# Mutating a minibinder against inosine/xanthosine triphosphatase

The target is inosine/xanthosine triphosphatase from the Microgenomates group.

Target sequence: MQIFVGSTNPVKINAVTQAVAETFPTAVITSLDVPSGIADQPRSDQETRRGAYNRAVAAMHDGFDQLKLKYPKTNKNAEVLAIGLEGGVFEMPDSELWSTVWACVVDAQGNTFESNGARFKVPDTIAKAIRAGGEMGPVVSKLMGGKDIRRGQGAIGVITNNFIDRTEEYSVIAKMALGLWYGQDWQKNASIS

Starting binder: SDVPPEDRKYYRALKKEIKSYGNGFLIIDLDYIMMIKDKEERRRKMRELTEEFREWVKELEEQ

This is the structural model for those sequences.
Amino acid sequence: MQIFVGSTNPVKINAVTQAVAETFPTAVITSLDVPSGIADQPRSDQETRRGAYNRAVAAMHDGFDQLKLKYPKTNKNAEVLAIGLEGGVFEMPDSELWSTVWACVVDAQGNTFESNGARFKVPDTIAKAIRAGGEMGPVVSKLMGGKDIRRGQGAIGVITNNFIDRTEEYSVIAKMALGLWYGQDWQKNASIS
Amino acid sequence: SDVPPEDRKYYRALKKEIKSYGNGFLIIDLDYIMMIKDKEERRRKMRELTEEFREWVKELEEQ
């Protein structure tokens, strides 16, 4: 099994590795530097979702190109998946700013399997800076004296004093999207008699 | 999906036809092309993909 991850961020790669470790311990995970096709700080749920999809599609495209795989002339496929993970913010009705993560898995047939979660209310000091044009990572990094938190504990790790970190945040969401792919034939396994 | 309005009819028709032949990789390439913001480049890539698909179908029919 080959999984292309539409990011070079070690946190996202580790999250995918953790998500498949029990079921596919021998999966080959290849990271790819791909564009999201959207703004660097997605500011709506729909935009964040689109970024995850775009990363998955670009990862599949570039992964085939990088490994010099050829499109099959028939529907003969290796088990190849691509996954995109995108974090963003969105507005709730009460002028509350919230954070979310989207995952999108694309298979070799172009089917998509999506999940989202780890939604939380952004603390007011951070939300104010984001609404003024800032991005979650840099804003939180500045509050932490300039430490680069994007490739480590993440904003959620800082906000929760390491009660949960970005790897855990991404891993559950990635596992859900991969699980939807894995169990897609669940109705065929259901007993009717 | 965020398919530009001017390309939507062509995109839907092409995607449906590709799906009927079961070529998932061309579907991925088509959706990748829709991410191109420059209209002229996007349309050029769409024509190239259409030609690639047509040639692929011809090869299948010759088997």

All structures and binding effects here are model predictions, so experiments might show something different.

## Round 1: D2->V + E59->Q

Does D2->V + E59->Q affect how the binder holds its target? It doesn't appear to: predicted binding is about the same.

Valine at binder loop position 2 rests against target R50, as aspartate does. In helix 3, glutamine gives up E59's salt bridge to target K73, which suggests that the bridge contributes little. The starting design remains the incumbent, the best design so far.

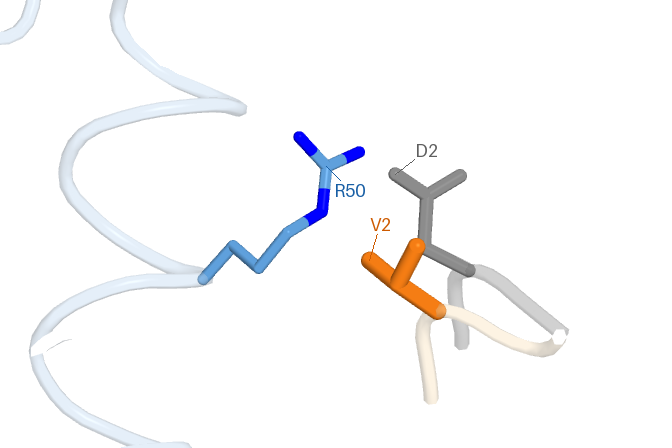
D2->V beside target R50, with the old side chain gray, the new one orange and the target blue. Dashes in these pictures mark polar contacts in a single prediction; the description keeps to bonds found in a majority of the models.

## Round 2: D29->W

Does D29->W improve complementarity at the interface? Yes, predicted binding improves greatly.

In binder helix 2, D29 hydrogen-bonds to target Y71. Tryptophan instead lies against target M60, H61 and F64, a largely nonpolar patch that probably suits a broad ring better than a small charged group. Binder I28 also gains contact with target V57 and G110, and binder M35 with target P35. This variant becomes the incumbent.

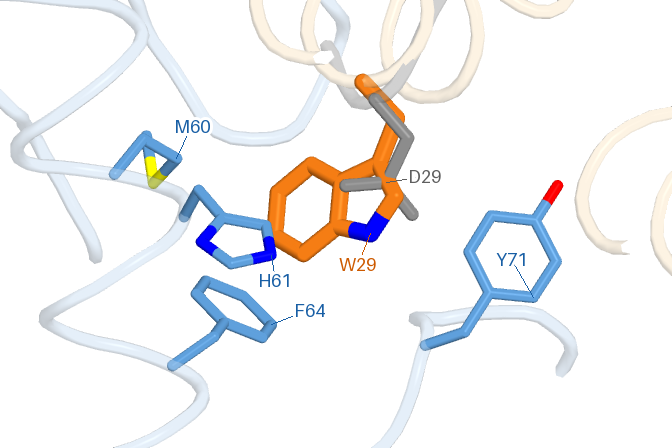
D29->W with target M60, H61, F64 and Y71.

## Round 3: E52->M

Is E52->M affinity-enhancing, affinity-reducing or neutral? Neutral, according to the prediction.

Glutamate and methionine both lean on target Y71 from binder helix 3, so the greasier side chain finds no new partner. E52 stays.

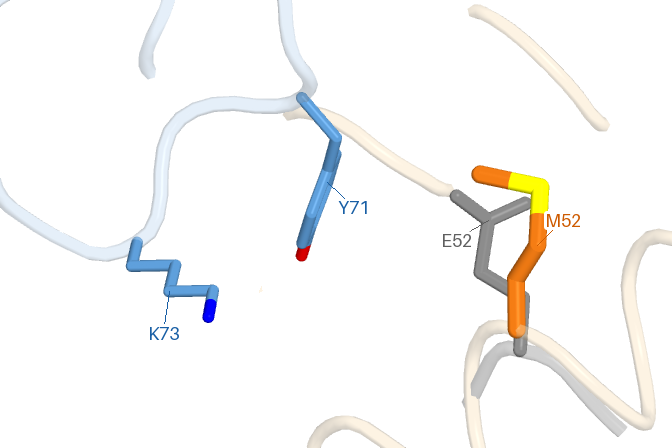
E52->M near target Y71 and K73.

## Round 4: I28->D + D31->S

Does the I28->D + D31->S variant bind less well than the incumbent? Yes, far less well in the model.

In binder helix 2, I28 nestles among target V57, M60, V106 and G110, while D31 touches and hydrogen-bonds to target Y53. The variant cannot be placed reliably, so its contacts are unknown. Burying a charge among nonpolar residues is a plausible cost, but serine may contribute too. Both mutations are dropped.

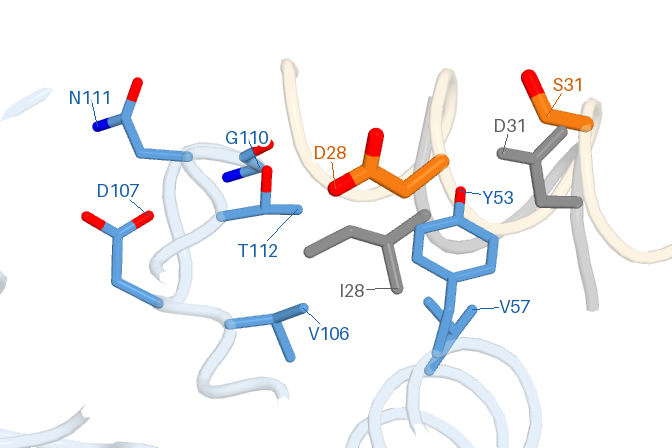
I28->D + D31->S with target residues including Y53, V57, V106 and G110.

## Round 5: E59->K

True or false: E59->K changes the incumbent's binding very little? True, as modelled.

Reversing this helix 3 charge removes the salt bridge to target K73, and lysine finds no lasting contact. As in round 1, the bridge looks dispensable. The incumbent stands.

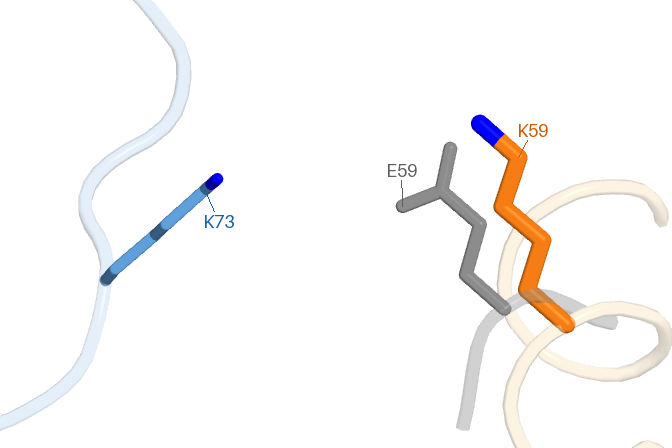
E59->K beside target K73.

## Round 6: Y32->N + E52->Q + E55->K

How would affinity compare if the incumbent carried Y32->N + E52->Q + E55->K? It is predicted to be much lower.

Binder Y32, in helix 2, sits against target A58 and H61. From helix 3, E52 meets target Y71 and E55 grazes target K73. The variant has no dependable bound structure and is discarded. Losing the aromatic ring may matter most, though the mutations are not separated.

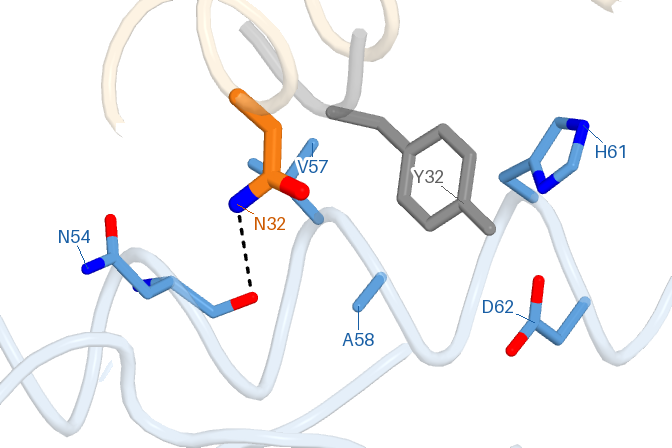
Y32->N with target N54, V57, A58, H61 and D62.

## Round 7: L26->P + E52->M

Does L26->P + E52->M affect binding? It seems to: predicted binding weakens sharply.

Binder L26 only brushes target Y71, E52 rests on it, and the variant's placement is uncertain. Since E52->M alone is neutral in round 3, suspicion falls on proline. It lacks a backbone hydrogen-bond donor and could distort helix 2. Neither mutation is kept.

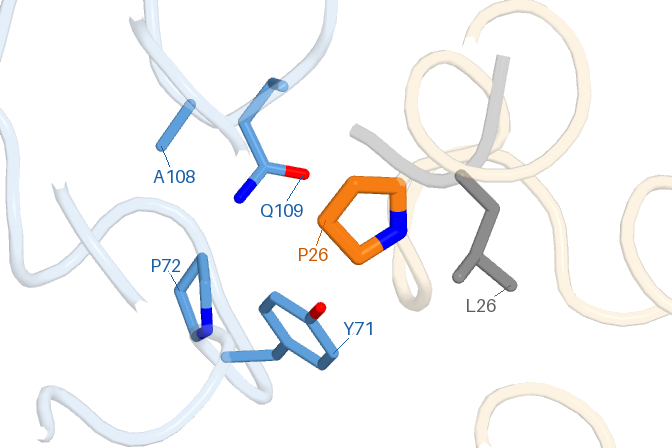
L26->P near target Y71, P72, A108 and Q109.

## Round 8: L26->I + M35->Y

Does L26->I + M35->Y give a better fit to the target? No, computed binding is far worse.

In binder helix 2, L26 skims target Y71, and M35 lies against target P35 and N54. No trustworthy pose emerges for the variant, which is set aside. A rigid tyrosine may not fit where methionine bends, or beta-branched isoleucine may strain the helix.

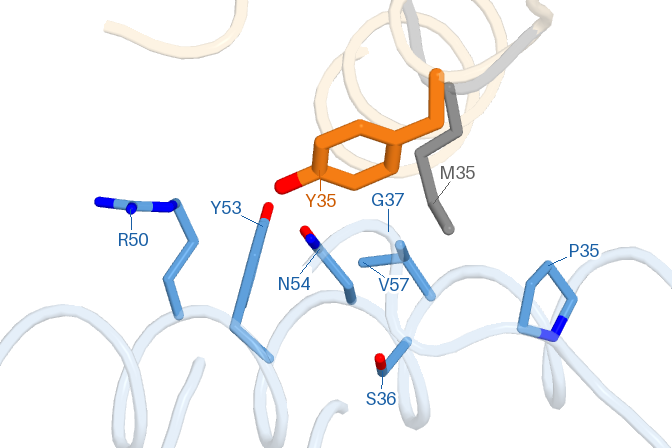
M35->Y laid onto the incumbent's pose, near target P35, Y53, N54 and V57.

## Round 9: D2->E

Should D2->E be classed as affinity-enhancing, affinity-reducing or neutral? The model calls it neutral.

In the incumbent, loop residue D2 touches target R50 and forms a salt bridge with it. Glutamate keeps the charge but makes only glancing contact. Together with round 1, this suggests that little depends on the pairing. D2 stays.

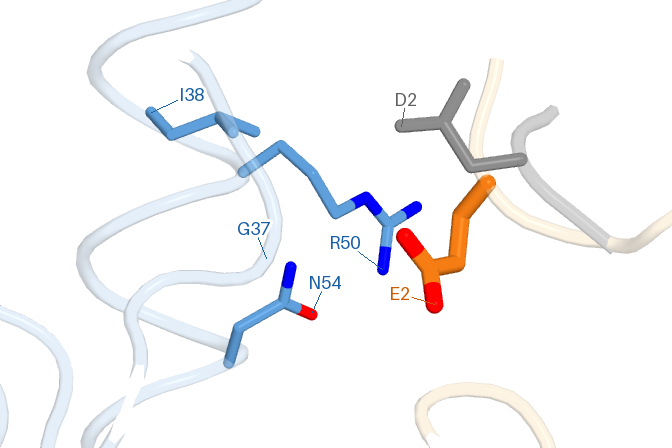
D2->E with target G37, I38, R50 and N54.

## Round 10: G24->A + D31->N

Is the G24->A + D31->N variant a weaker binder than the incumbent? Yes, it is predicted to be much weaker.

In binder helix 2, G24 lightly touches target Q109 and G110, and D31 hydrogen-bonds to target Y53. An added methyl group could crowd the first site, while an amide could alter the bond at the second. With no reliable pose, the cause stays open. Both mutations are dropped.

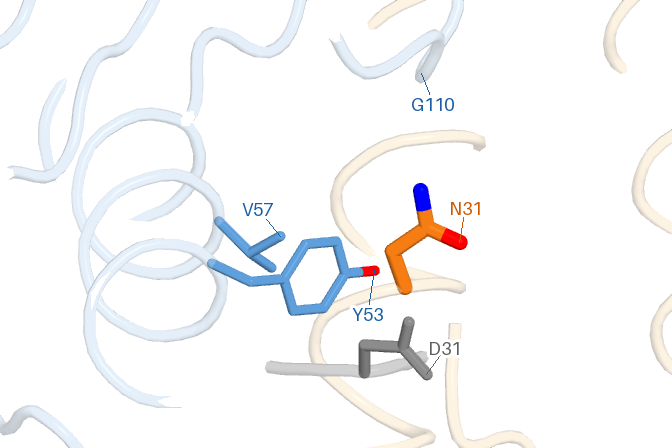
D31->N with target Y53, V57 and G110.

## Round 11: Y32->D + M35->A

True or false: Y32->D + M35->A makes little difference to binding? False; modelled binding deteriorates severely.

Binder Y32 covers target A58 and H61, and binder M35 covers target P35 and N54. Shortening both helix 2 side chains probably removes useful packing surface, although the variant's own contacts cannot be established. The incumbent stands.

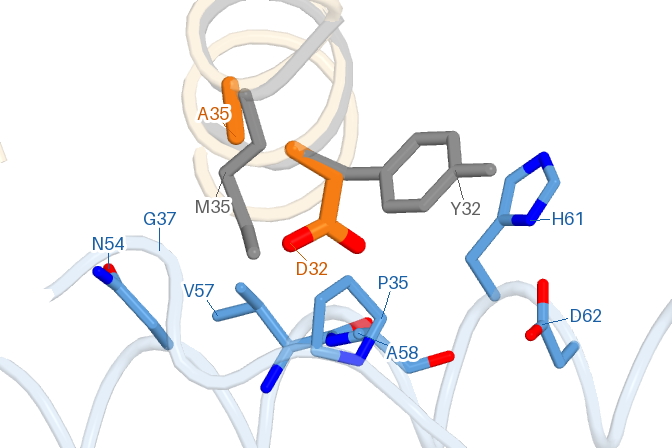
Y32->D + M35->A laid onto the incumbent's pose, near target P35, N54, A58 and H61.

## Round 12: R8->L + D31->M

Imagine the incumbent with just R8->L + D31->M: how would its affinity compare? Predicted affinity is higher.

Binder position 31 trades its hydrogen bond to target Y53 for packing against Y53, V57 and G110. Position 8, in helix 1, has no persistent target contact before or after. Methionine's nonpolar reach is thus the likelier explanation, but neither mutation is tested alone.

The pose also shifts. Binder F25 gains target K70 and loses A108, binder I28 gains target H61 and F64 and loses V57, and binder D2 loses its salt bridge to target R50. Both mutations carry forward.

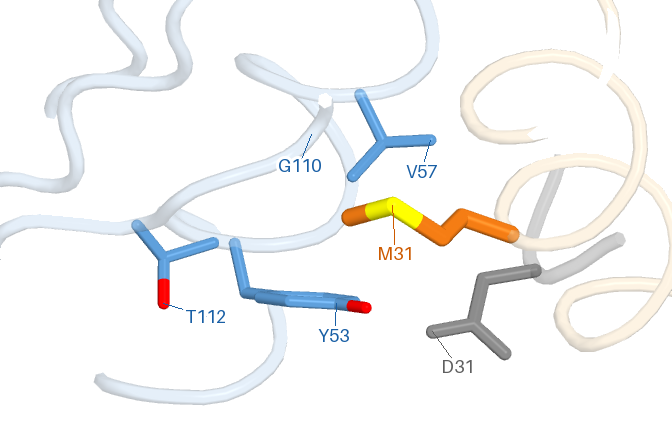
D31->M with target Y53, V57, G110 and T112.

## Round 13: G24->I + I28->Y + M35->E

Does G24->I + I28->Y + M35->E alter binding? Apparently so: computed binding falls steeply.

Along binder helix 2, G24 grazes target F64, A108 and Q109, I28 presses on target M60, H61 and F64, and M35 meets target N54 and V57. Extra bulk at the first two positions or charge at the third could disrupt this face, but the variant's pose is too uncertain to tell. It is discarded.

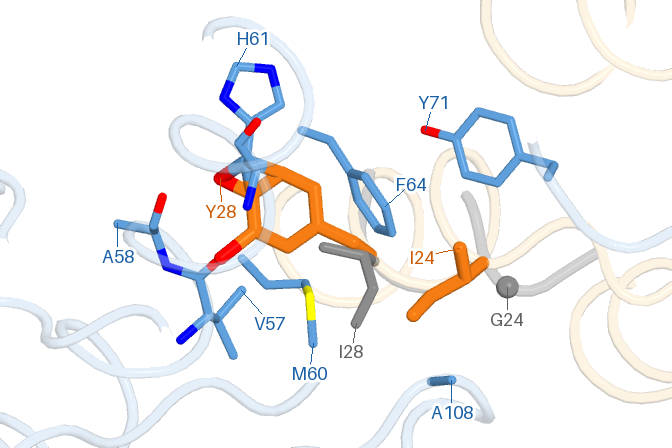
G24->I + I28->Y with target residues including M60, H61, F64 and A108.

## Round 14: F25->Y + I27->V + L60->E

Does F25->Y + I27->V + L60->E make the interface more complementary? Yes, predicted binding improves.

In binder helix 3, L60 has no stable target partner, whereas glutamate lies against target K73 and forms a salt bridge. In helix 2, Y25 keeps target F64 and K70 but loses P72, and position 27 still just skims target Q109 and G110. Binder E52 loses a salt bridge to target K70 and its contact with Y71.

The new charge pair may help, but no mutation can be credited individually. All three join the incumbent.

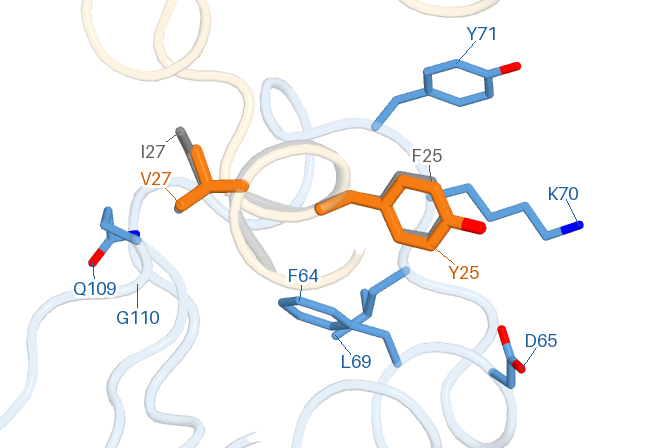
F25->Y + I27->V with target residues including F64, K70, Q109 and G110.

## Round 15: K37->W

Does K37->W count as affinity-enhancing, affinity-reducing or neutral? It is predicted to be neutral.

Binder loop residue K37 hydrogen-bonds to the backbone of target G37, which tryptophan merely brushes. The salt bridge from binder E60 to target K73 also disappears, cautioning against crediting it for round 14. K37 stays.

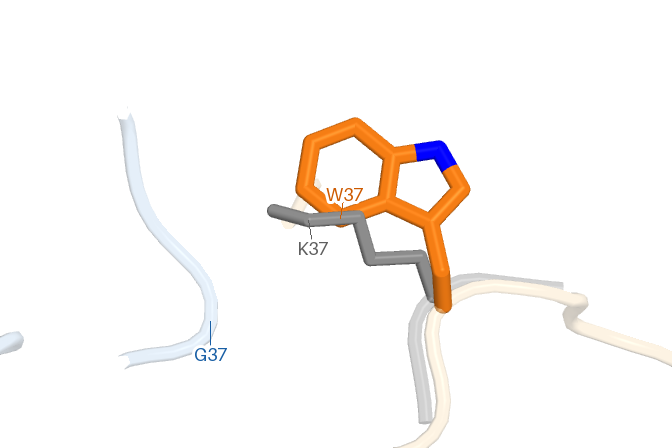
K37->W beside target G37.

## Round 16: K19->L + I28->N + E60->Q

Does the K19->L + I28->N + E60->Q variant bind less well than the incumbent? Yes, far less well by prediction.

In binder helix 1, position 19 loses its hydrogen bond to target N111 and only grazes Q109. Binder N28 keeps target M60 and F64, loses H61, and hydrogen-bonds to the backbone of D107 and A108. Binder Q60 loses the salt bridge and scarcely reaches target K73. The new hydrogen bonds apparently cannot offset the combined losses, and the incumbent stands.

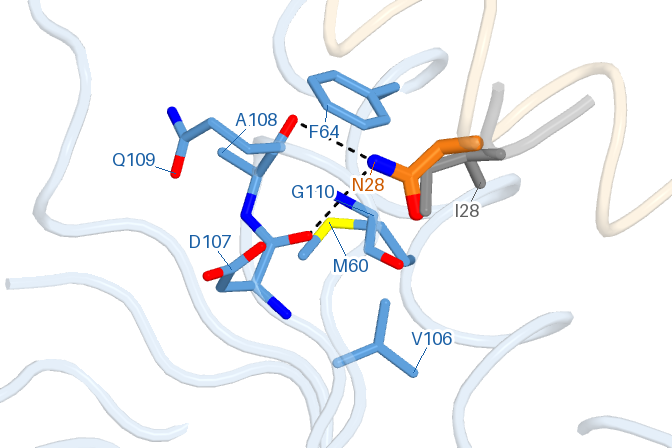
I28->N with target residues including M60, F64, D107 and A108.

## Round 17: K19->S + G22->F + M31->L

True or false: K19->S + G22->F + M31->L leaves binding nearly unchanged? False; predicted binding deteriorates greatly.

Binder S19 loses the hydrogen bond to target N111. Loop position 22 exchanges a faint contact with target P72 for one with Q109, and binder L31 keeps target V57 but loses Y53 and G110. Lost contacts or the loss of glycine's flexibility could be responsible. None of these mutations is kept.

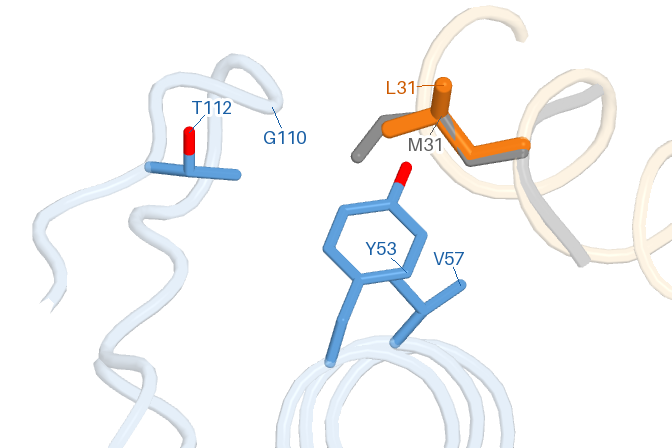
M31->L with target Y53, V57, G110 and T112.

## The final design

The best design overall comes from round 14. It carries R8->L + F25->Y + I27->V + D29->W + D31->M + L60->E and is predicted to bind far better than the start, with a confidently modelled interface.

Final binder: SDVPPEDLKYYRALKKEIKSYGNGYLVIWLMYIMMIKDKEERRRKMRELTEEFREWVKEEEEQ

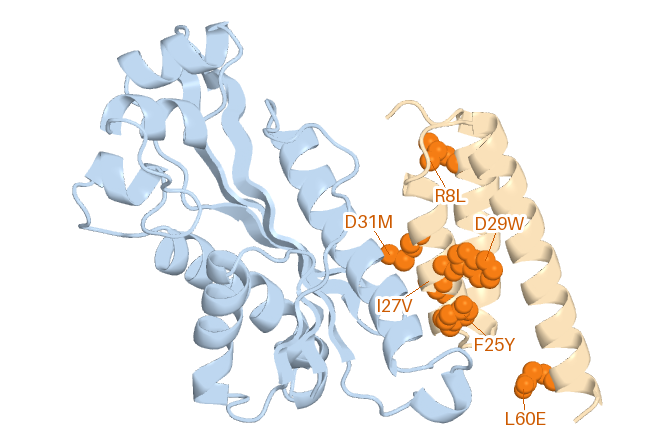
The final complex, with the target pale blue, the binder pale orange and side chains that differ from the start as orange spheres.

## What this target wants from a binder

The predictions favor a binder helix 2 that lays nonpolar and aromatic side chains along target Y53, V57, A58, M60, H61 and F64. On the binder, that means an aromatic ring at 25, isoleucine at 28, tyrosine at 32 and flexible methionines at 31 and 35. Tryptophan at 29 gives the only predicted gain traceable to a single mutation, although it is not among the final model's main contacts.

Around this core, binder K19 and K37 hydrogen-bond to target N111 and G37, respectively. Binder N23 meets target P72, binder W56 rests on target Y71 and P72, and binder E60 pairs with target K73. Individual salt bridges seem to matter little, and binder positions 2, 37, 52 and 59 each tolerate a substitution.

The predictions disfavor variants with proline in helix 2, small polar residues at 28 or 32, tyrosine at 28, or replacements for binder G22, G24 or M35. Those changes all come in combinations, so each warning is tentative. Overall, the models favor preserving the close nonpolar fit of helix 2 and extending it where the target offers room.